# Editing a minibinder against a glyoxylase-like hydrolase

The target is a glyoxylase-like metal-dependent hydrolase (beta-lactamase superfamily II) from Bacteroidota.

Target sequence: MIQIKKFTFNPVQENTYVLYDETGECIIVDAGCFFDYEKKELDDFISDKQLTPVKLVNTHCHFDHILGITHCRTKYKIPFYAHPEDAFLVERIVEHGDRFGVPVEPVDAPDHPLNEGDQVAFGNSVLEVIHVPGHAPGHLVFYHEKQQFMLAGDVLFYGSIGRTDLPKGNFEQLVFNIKSKLFVLPEETVVYSGHGPETSIGFEKRSNPFLMD

Starting binder: MIKGSVIGNKVVIALKFEYIVDGEPKILAFRLIYDLDTGELMAEPNGIAQPYSPNMFDPEEDEFTEDDQKRLKKMYEDALKLAEEIKKKLSQ

Computed backbone of the complex, before any changes:
């Protein structure tokens, strides 16, 4: 059974998730640890729980979601996975960090692609990969059907959606993909977002002002 | 366009602002959050609530024209009016 640990890191208050199961294997989703004490906090959790990180996976590659990739990649010697359409964001992290007033170091390109219909496996656990572009062109959602949860990055928030005015963003695309790909999932599905608190598919269908006619 | 919903003790108002930069159309989508208890109105462009200001989405003043700023200010004013109307209905 998958356990989920949320950390909120960096000046943009980005949510990083560690997913682990009974085997002790884990994945790190959207590693955003930036300050040394944040890196230590993440590393202490992994050590204290005796976890074995096996993959770095990203919902998308805006700068705040990749600030911790180099640290984790080097310390745990694990590969970095992302959708190919977000490679340009990784290449331009320094430029994008500067625009938001956050001085950042370059991050090396992803080691492996993830695409619609792929799976992310760790221990005895598997996540389904759904491509939900609009906020970022390579934006992925990681879905677990049996436990009814998803990691949605910056696609869907409690009462909001991701901004669409950043490079290659598209408002109509985002709204369409949320409705056609996510709102068709069971209403009790918990949404773990890239910023802020969790929500659910059912709640957002009824209450999200961006998604109401 | 402006659309409101009540979530908890807040009125959450979705704003969709269309504008043009160098001939290219863009859409700024953001929300305003009106606290029903305090009457405080905040903007949440990136999940961080802060007081609204005209330049918060264009701090270098190089994307919005004067007309864009006027239109955005009008949307903010209309959003506040909508939030106050919703609050009034809830107190009935």
């Amino acid at each position: 059974m998958i356990q989920i640990k949320k950390f909120t890191f960096n000046p943009v208050q980005e949510n990083t998730y560690v997913l682990y199961d009974e085997t002790g294997e884990c994945i790190i989703v959207d590693a955003g640890c930036f300050f040394d004490y944040e890196k230590k906090e993440l590393d202490d959790f992994i050590s204290d729980k005796q976890l074995t990180p096996v993959k770095l996976v990203n919902t998308h590659c805006h700068f705040d979601h990749i600030l911790g990739i180099t640290h984790c990649r080097t310390k745990y010697k694990i590969p970095f996975y992302a959708h190919p359409e977000d490679a340009f964001l990784v290449e331009r992290i320094v430029e994008h960090g500067d625009r938001f007033g956050v001085p950042v170091e370059p991050v090396d390109a992803p080691d492996h692609p993830l695409n619609e219909g792929d799976q992310v496996a760790f221990g005895n656990s598997v996540l389904e990969v759904i491509h939900v572009p609009g906020h970022a062109p390579g934006h992925l959602v990681f879905y677990h059907e049996k436990q009814q949860f998803m990691l949605a990055g910056d696609v869907l928030f409690y009462g909001s959606i991701g901004r669409t005015d950043l490079p290659k963003g598209n408002f109509e695309q985002l709204v369409f993909n949320i409705k056609s790909k996510l709102f068709v999932l069971p209403e009790e599905t918990v949404v773990y977002s890239g910023h802020g608190p969790e929500t659910s598919i059912g709640f957002e269908k009824r209450s999200n002002p961006f998604l109401m006619d | 366009m402006i659309k409101g919903s009540v979530i908890g003790n807040k009125v959450v108002i979705a704003l969709k602002f269309e504008y043009i930069v160098d001939g290219e159309p863009k859409i700024l989508a953001f929300r305003l959050i009106y606290d029903l208890d305090t009457g405080e109105l905040m903007a949440e462009p990136n999940g961080i609530a802060q007081p609204y200001s005209p330049n918060m989405f264009d701090p270098e003043e190089d994307e919005f024209t004067e007309d864009d700023q006027k239109r955005l200010k009008k949307m903010y004013e209309d959003a506040l009016k909508l939030a106050e109307e919703i609050k009034k209905k809830l107190s009935q």

All structures and binding effects here are model predictions, so experiments could tell a different story.

## The binder's first three strands

Round 1 combines K3F and K16V, and predicted binding is greatly reduced. In the starting binder, K3 hydrogen-bonds to the backbone of target M212, while K16 lies against target F171 and forms a salt bridge with E172. Neither hydrophobic replacement can supply those polar contacts, which may be why the variant has no reliable placement on the target.

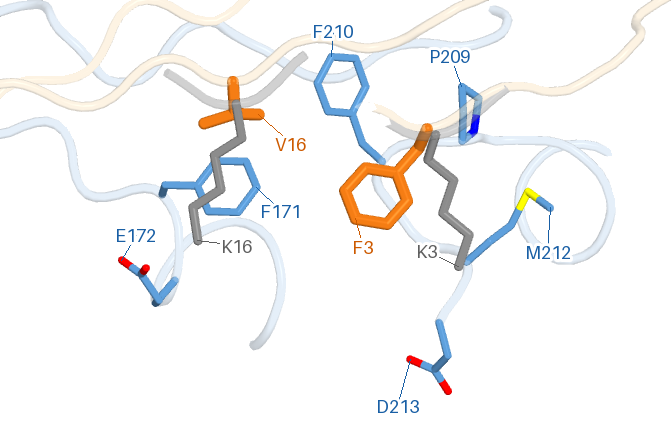
K3F and K16V, laid onto the earlier design's pose near target F171, E172 and M212, with old side chains gray, new ones orange and target residues blue. In every panel, a dashed line is a polar contact in that particular model; a bond that most other predictions lack is treated as absent in the text.

In round 2, the single edit I27R makes the modelled interaction much weaker. Binder I27 rests against target F171 and uses its backbone to hydrogen-bond with T164. With arginine, no convincing complex forms in the model. A long, charged side chain is probably a poor substitute for compact hydrocarbon beside that aromatic ring.

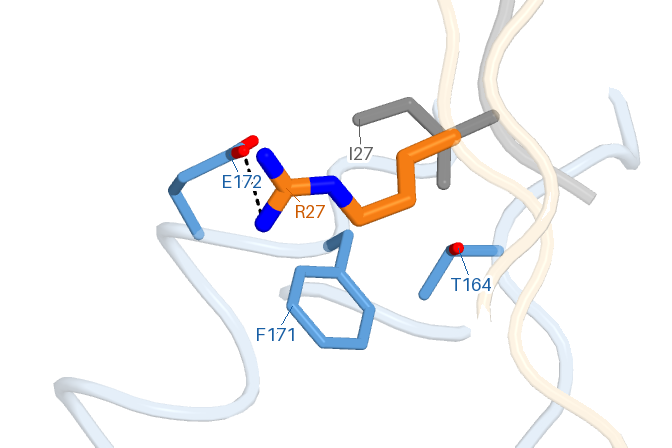
I27R beside target T164, F171 and E172.

Round 3 brings in S5Y, A14W and K26W, and predicted binding drops sharply. Binder S5 and A14 originally sit against target P209, with S5 also bonding to the S207 backbone and A14 touching F210. Binder K26 only grazes target D165. The variant's placement is uncertain, but large rings at two snug positions could plausibly crowd the interface.

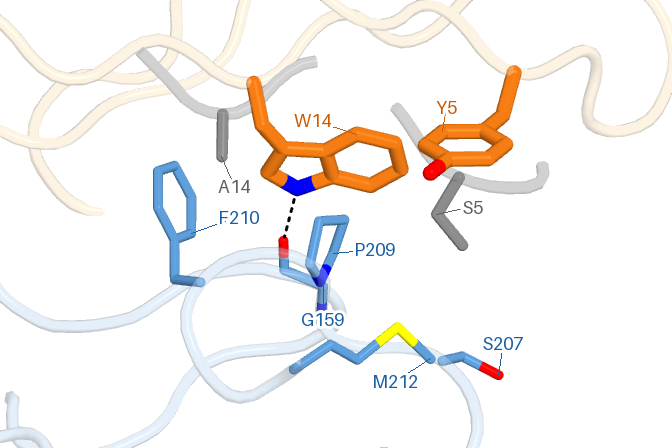
A14W and S5Y near target S207, P209 and F210.

With K3M and R31Y in round 4, the modelled interaction gets far weaker. Methionine cannot reproduce the lysine's hydrogen bond to target M212. Binder R31, meanwhile, normally bonds to the backbone of target Y158 and G159 and lies along S160 and F210. No dependable arrangement emerges, and this pair alone cannot show which edit matters.

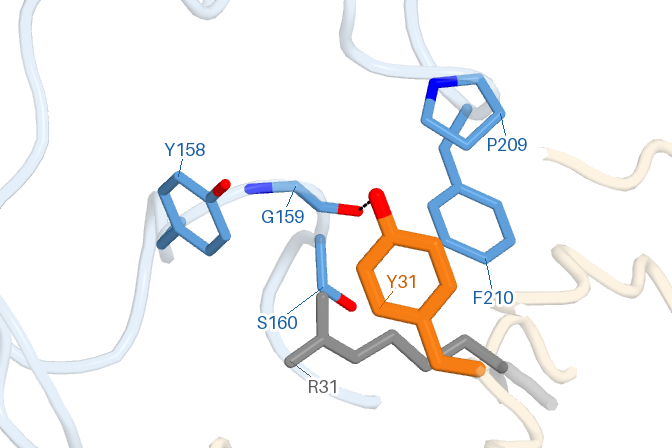
R31Y among target Y158, G159, S160 and F210.

Round 5 tries K3V, A14M and L15F, and predicted binding is reduced. Binder M14 keeps alanine's contacts with target P209 and F210, and F15, like the leucine before it, only brushes F210. V3 loses the bond to target M212. Elsewhere, the salt bridge from binder K16 disappears, and binder I48 moves from target V12 to Q13. The missing polar contacts may account for the decline.

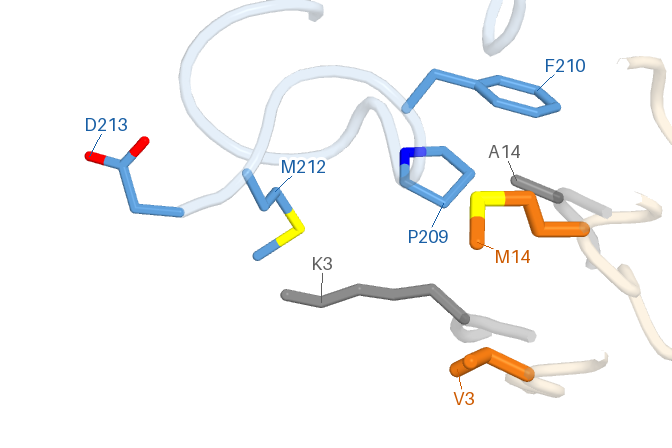
A14M and K3V near target P209, F210 and M212.

A29G, in round 6, leaves predicted binding essentially unchanged. Without its methyl group, this binder position goes from resting on target F171 to skimming T164, F171 and F210. Binder I48 loses its contact, but others appear, including a salt bridge from binder D62 to target R99, and these may compensate. The edit is not kept.

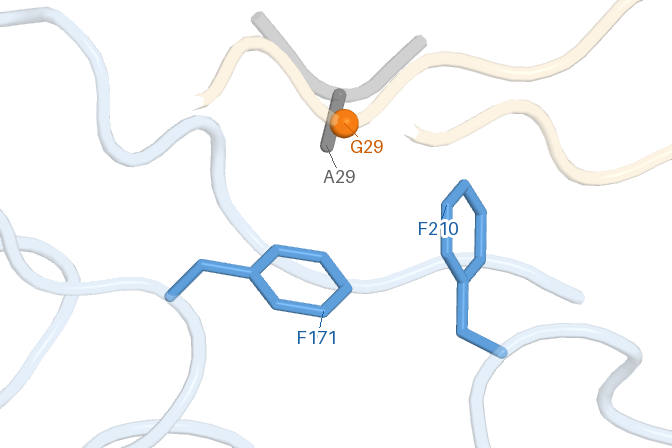
A29G next to target F171 and F210.

Round 7 tests R31Y alone, and the modelled interaction becomes much weaker. As in round 4, the binder cannot be placed reliably, so this edit is enough to do the damage without K3M. Arginine's flexible arm ends in several hydrogen-bond donors, which likely suit the target backbone at Y158 and G159 in a way that a rigid ring with one hydroxyl cannot.

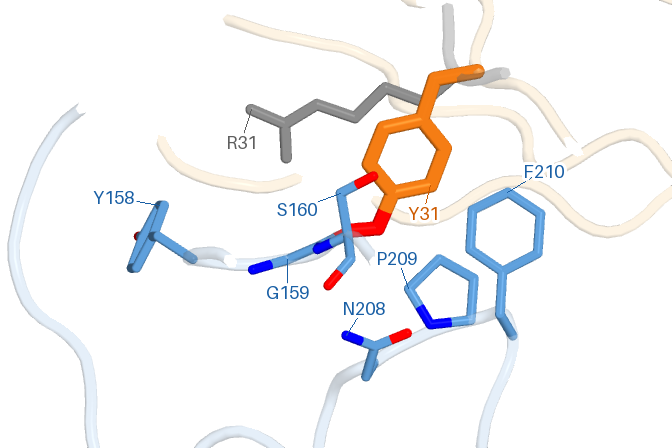
R31Y with target Y158, G159, S160, P209 and F210.

## The binder's loops and the target surface from R163 to E172

Round 8 makes the loop edit N46W, with no real change in predicted binding. Asparagine and tryptophan both lean on target R163. There seems to be room for a large ring here, but it finds no additional partner and is not carried forward.

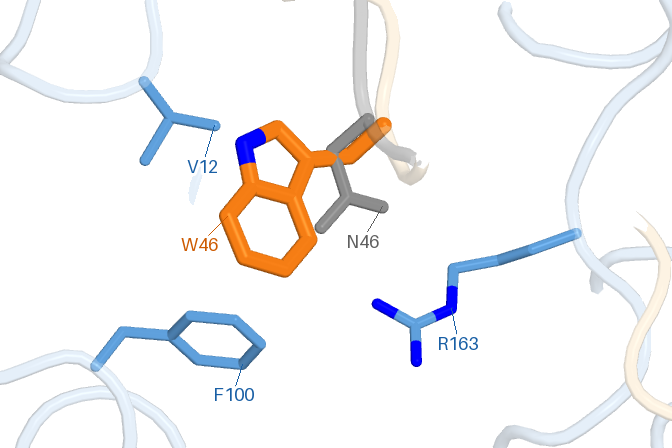
N46W near target V12, F100 and R163.

In round 9, A14L, N46L and E63Q together reduce predicted binding heavily. Beforehand, binder A14 nestles against target P209 and F210, N46 meets target R163, and E63 has no lasting partner. The variant gives no trustworthy complex to inspect. Crowding by a branched leucine at position 14 is one possibility, though the edits are not separated. The starting design remains the running best.

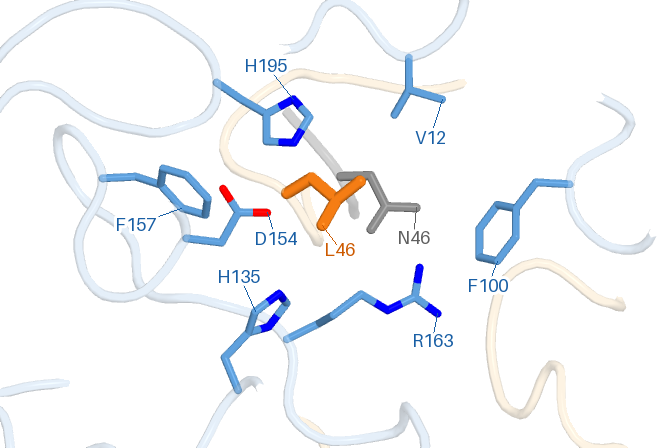
N46L surrounded by target H135, D154, F157, R163 and H195.

Round 10 combines P25K, I27V and D62Y, and the modelled interaction gets much stronger. Two previously idle binder positions now reach the target: K25 forms a salt bridge with E172, and Y62 hydrogen-bonds to R163 and D165 while resting against D165. The smaller V27 stays on target F171, although its backbone bond to T164 is absent.

Binder L28 also meets target D165, and K3 meets target P209, while binder E18 comes close to the like-charged target E172. The new attractions plausibly outweigh that repulsion, but no single edit can take the credit. All three enter the running best.

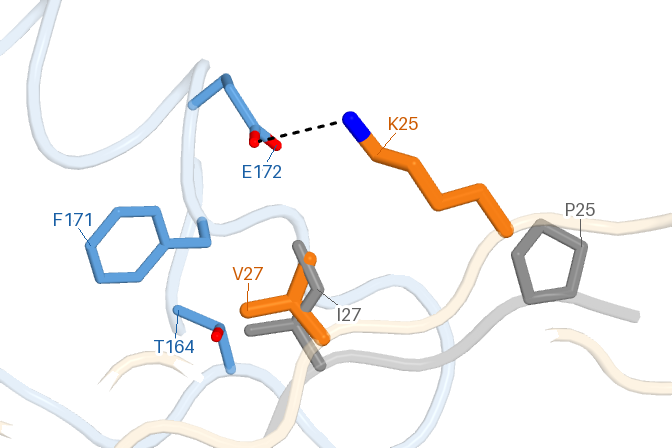
I27V and P25K beside target T164, F171 and E172.

P45L follows in round 11, and predicted binding is improved. Proline on the binder's fourth strand hardly reaches target R163, whereas leucine settles against it, probably offering more surface to the arginine's long side chain. Elsewhere, binder V27 gains the backbone bond to target T164, M1 meets target F210, and K3 bonds to the target's P209 backbone. Binder S5 loses its contacts, and I7 leaves target F203. This variant becomes the running best.

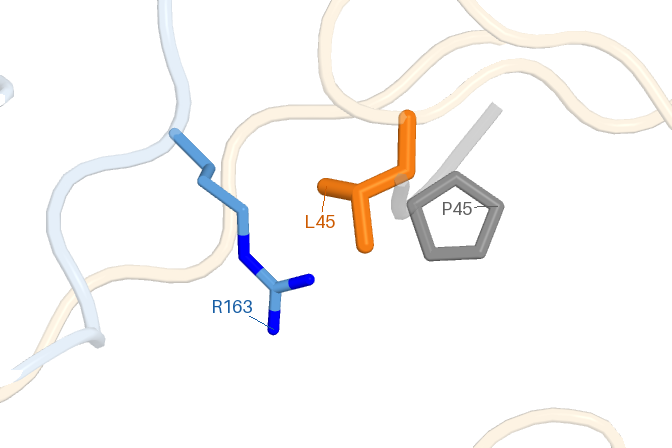
P45L next to target R163.

Round 12 applies K25P, Y62F and K70E, and predicted binding stays about level. Proline gives up the salt bridge to target E172, phenylalanine loses the hydrogen bond to target R163, and binder position 70 stays out of contact. The contacts do not explain why these losses cost so little, which cautions against crediting round 10 to either bond. The running best keeps K25, Y62 and K70.

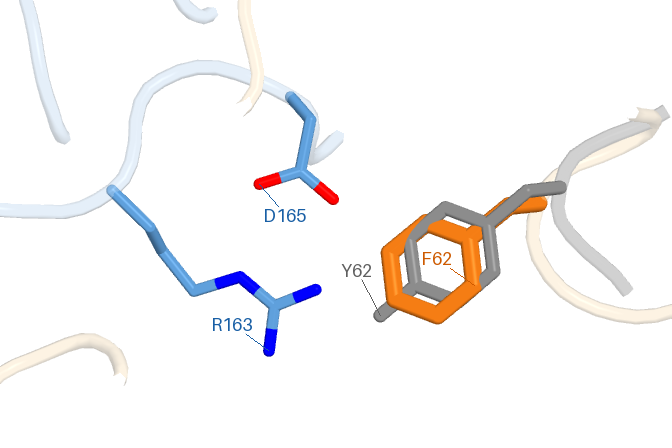
Y62F near target R163 and D165.

With K16A, F30P and N46M in round 13, the modelled interaction gets weaker. In the running best, binder N46 now hydrogen-bonds to target D154 and the R163 backbone. Methionine touches a wider patch, including target H135 and G162, but makes neither bond. Binder A16 still meets target F171, and position 30 remains marginal to target F210. The lost bonds could be responsible, as could proline, which removes a backbone donor from a strand.

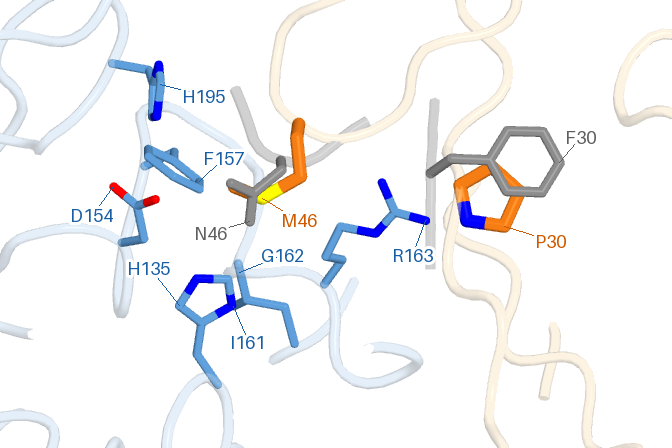
N46M and F30P, with target H135, D154, F157, G162 and R163.

Round 14 changes three neighbours through N46L, G47Y and I48W, and predicted binding is greatly reduced. Binder L46 trades its hydrogen bonds for packing against target I161, G162, R163 and F210. Y47 finds no stable partner, while W48 leaves target V12 but stays on H195, adding a backbone bond. The whole binder shifts, and its M1 and K3 lose their contacts with target F210 and P209. The added bulk may not fit the earlier arrangement. Nothing from rounds 13 or 14 is kept.

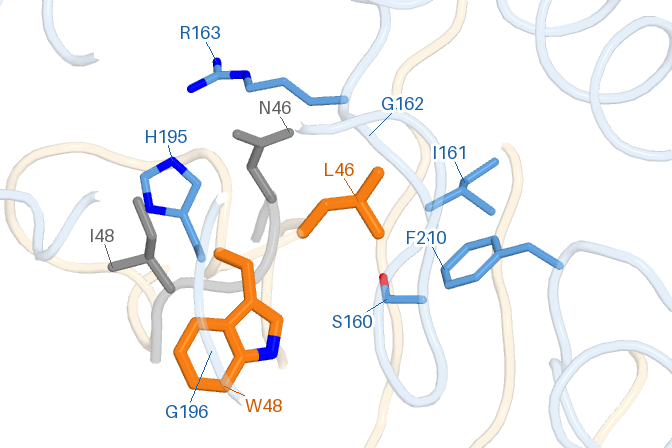
N46L and I48W near target I161, R163, H195 and F210.

## Around target Y158, D165 and F171

Round 15 pairs I7D with L45F, and the modelled interaction gets stronger. Binder D7 keeps isoleucine's contact with target Y158 and adds a hydrogen bond to it. F45 takes over leucine's place against target R163, where an aromatic face may suit the positive charge. Either edit could drive the gain, which comes even though binder R31 loses its bond to target G159 and its contact with S160. Both join the running best.

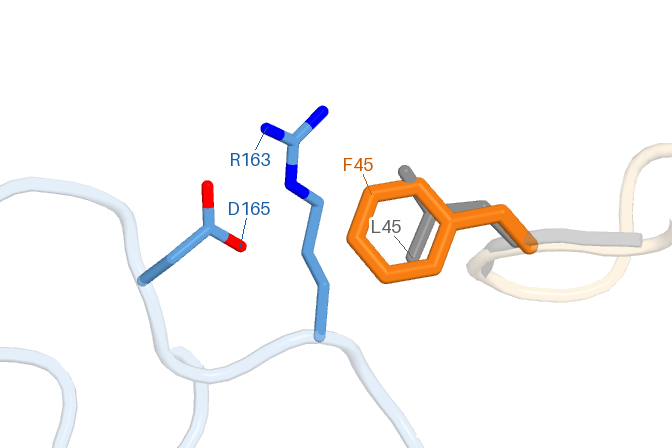
L45F beside target R163 and D165.

In round 16, K26H leaves predicted binding about the same. The binder's lysine has only a glancing contact with target D165, and histidine has no persistent contact at all, suggesting that this side chain contributes little. Binder Y62 picks up a hydrogen bond and packing with D165, to no clear benefit. K26 stays.

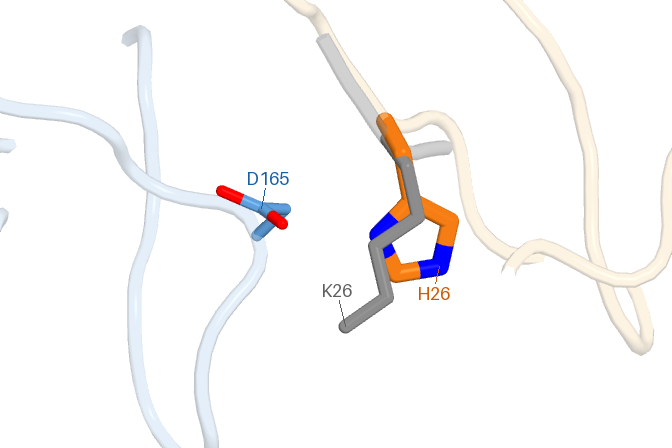
K26H near target D165.

Round 17 restores the starting residue with V27I, and the modelled interaction holds steady. Both side chains lie against target F171, though the backbone bond to T164 drops out with isoleucine. Either branched hydrophobic residue appears to serve, in contrast to the arginine of round 2. The running best retains valine.

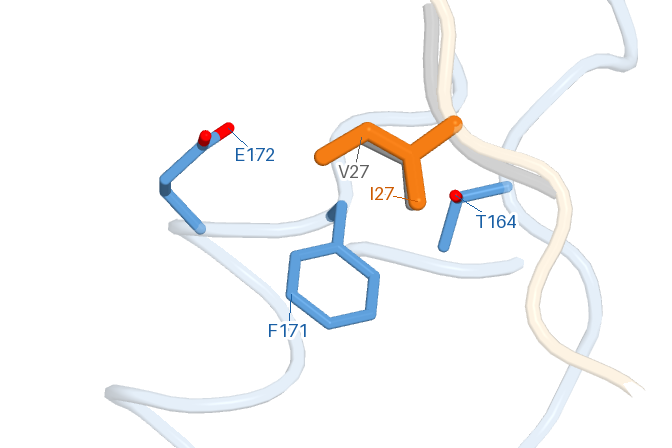
V27I with target T164, F171 and E172.

Round 18 introduces D7E, P54E and Y62F, and predicted binding is effectively unchanged. Binder E7 preserves the hydrogen bond to target Y158, and position 54 engages nothing before or after. F62 loses the bond to target R163 but lies against D165. As in round 12, the tyrosine hydroxyl looks dispensable. These edits are not carried forward.

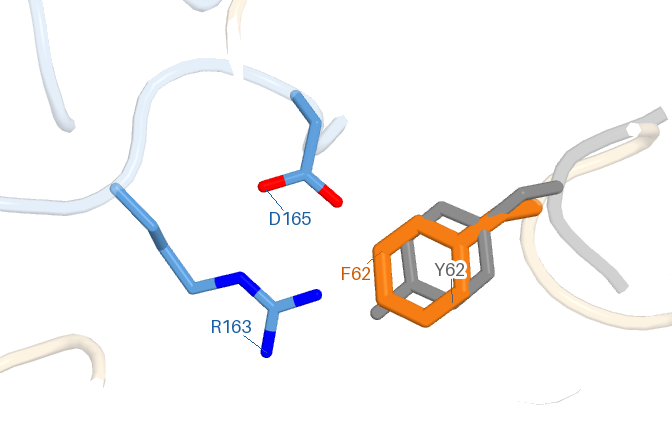
Y62F alongside target R163 and D165.

## The interface as a whole

The overall best is the round 15 design, which carries I7D, P25K, I27V, P45F and D62Y relative to the start. Its predicted binding is greatly improved, and its interface is modelled with confidence.

Final binder: MIKGSVDGNKVVIALKFEYIVDGEKKVLAFRLIYDLDTGELMAEFNGIAQPYSPNMFDPEEYEFTEDDQKRLKKMYEDALKLAEEIKKKLSQ

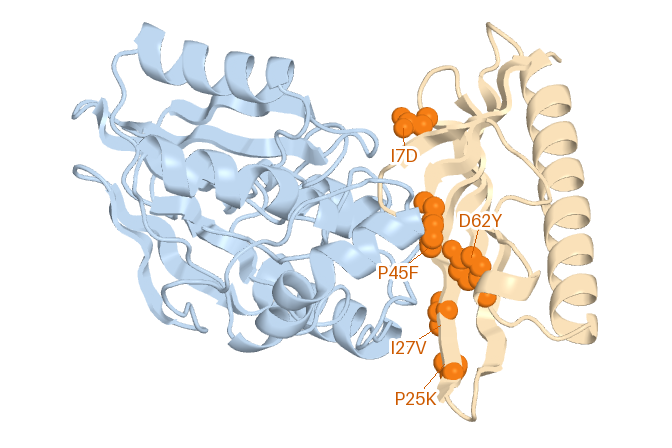
The whole final complex, with the target pale blue, the binder pale orange and side chains that differ from the start as orange spheres.

The predictions favor a binder that covers the target's hydrophobic residues with modest side chains. Binder A14 fits against target P209 and F210, with A29 and M1 also on F210. Valine or isoleucine at position 27 covers target F171 alongside binder K16, and binder I48 rests on target H195.

Among polar contacts, they favor arginine at binder position 31, reaching the backbone of target Y158, and an acidic residue at 7 to hydrogen-bond with that same tyrosine. Asparagine at 46 bonds to target D154 and R163, although tryptophan is tolerated there in the starting design. Target R163 also appears to welcome leucine or phenylalanine at binder position 45 and an aromatic ring at 62. Lysine at 25 complements target E172 but seems optional.

The clearest things to avoid, on these predictions, are arginine at binder position 27 and tyrosine at 31, each very costly alone. Larger residues at 14, hydrophobic replacements for K3, proline at 30 and added bulk across 46 to 48 also appear only in variants with weaker predicted binding, though always in combination with other edits.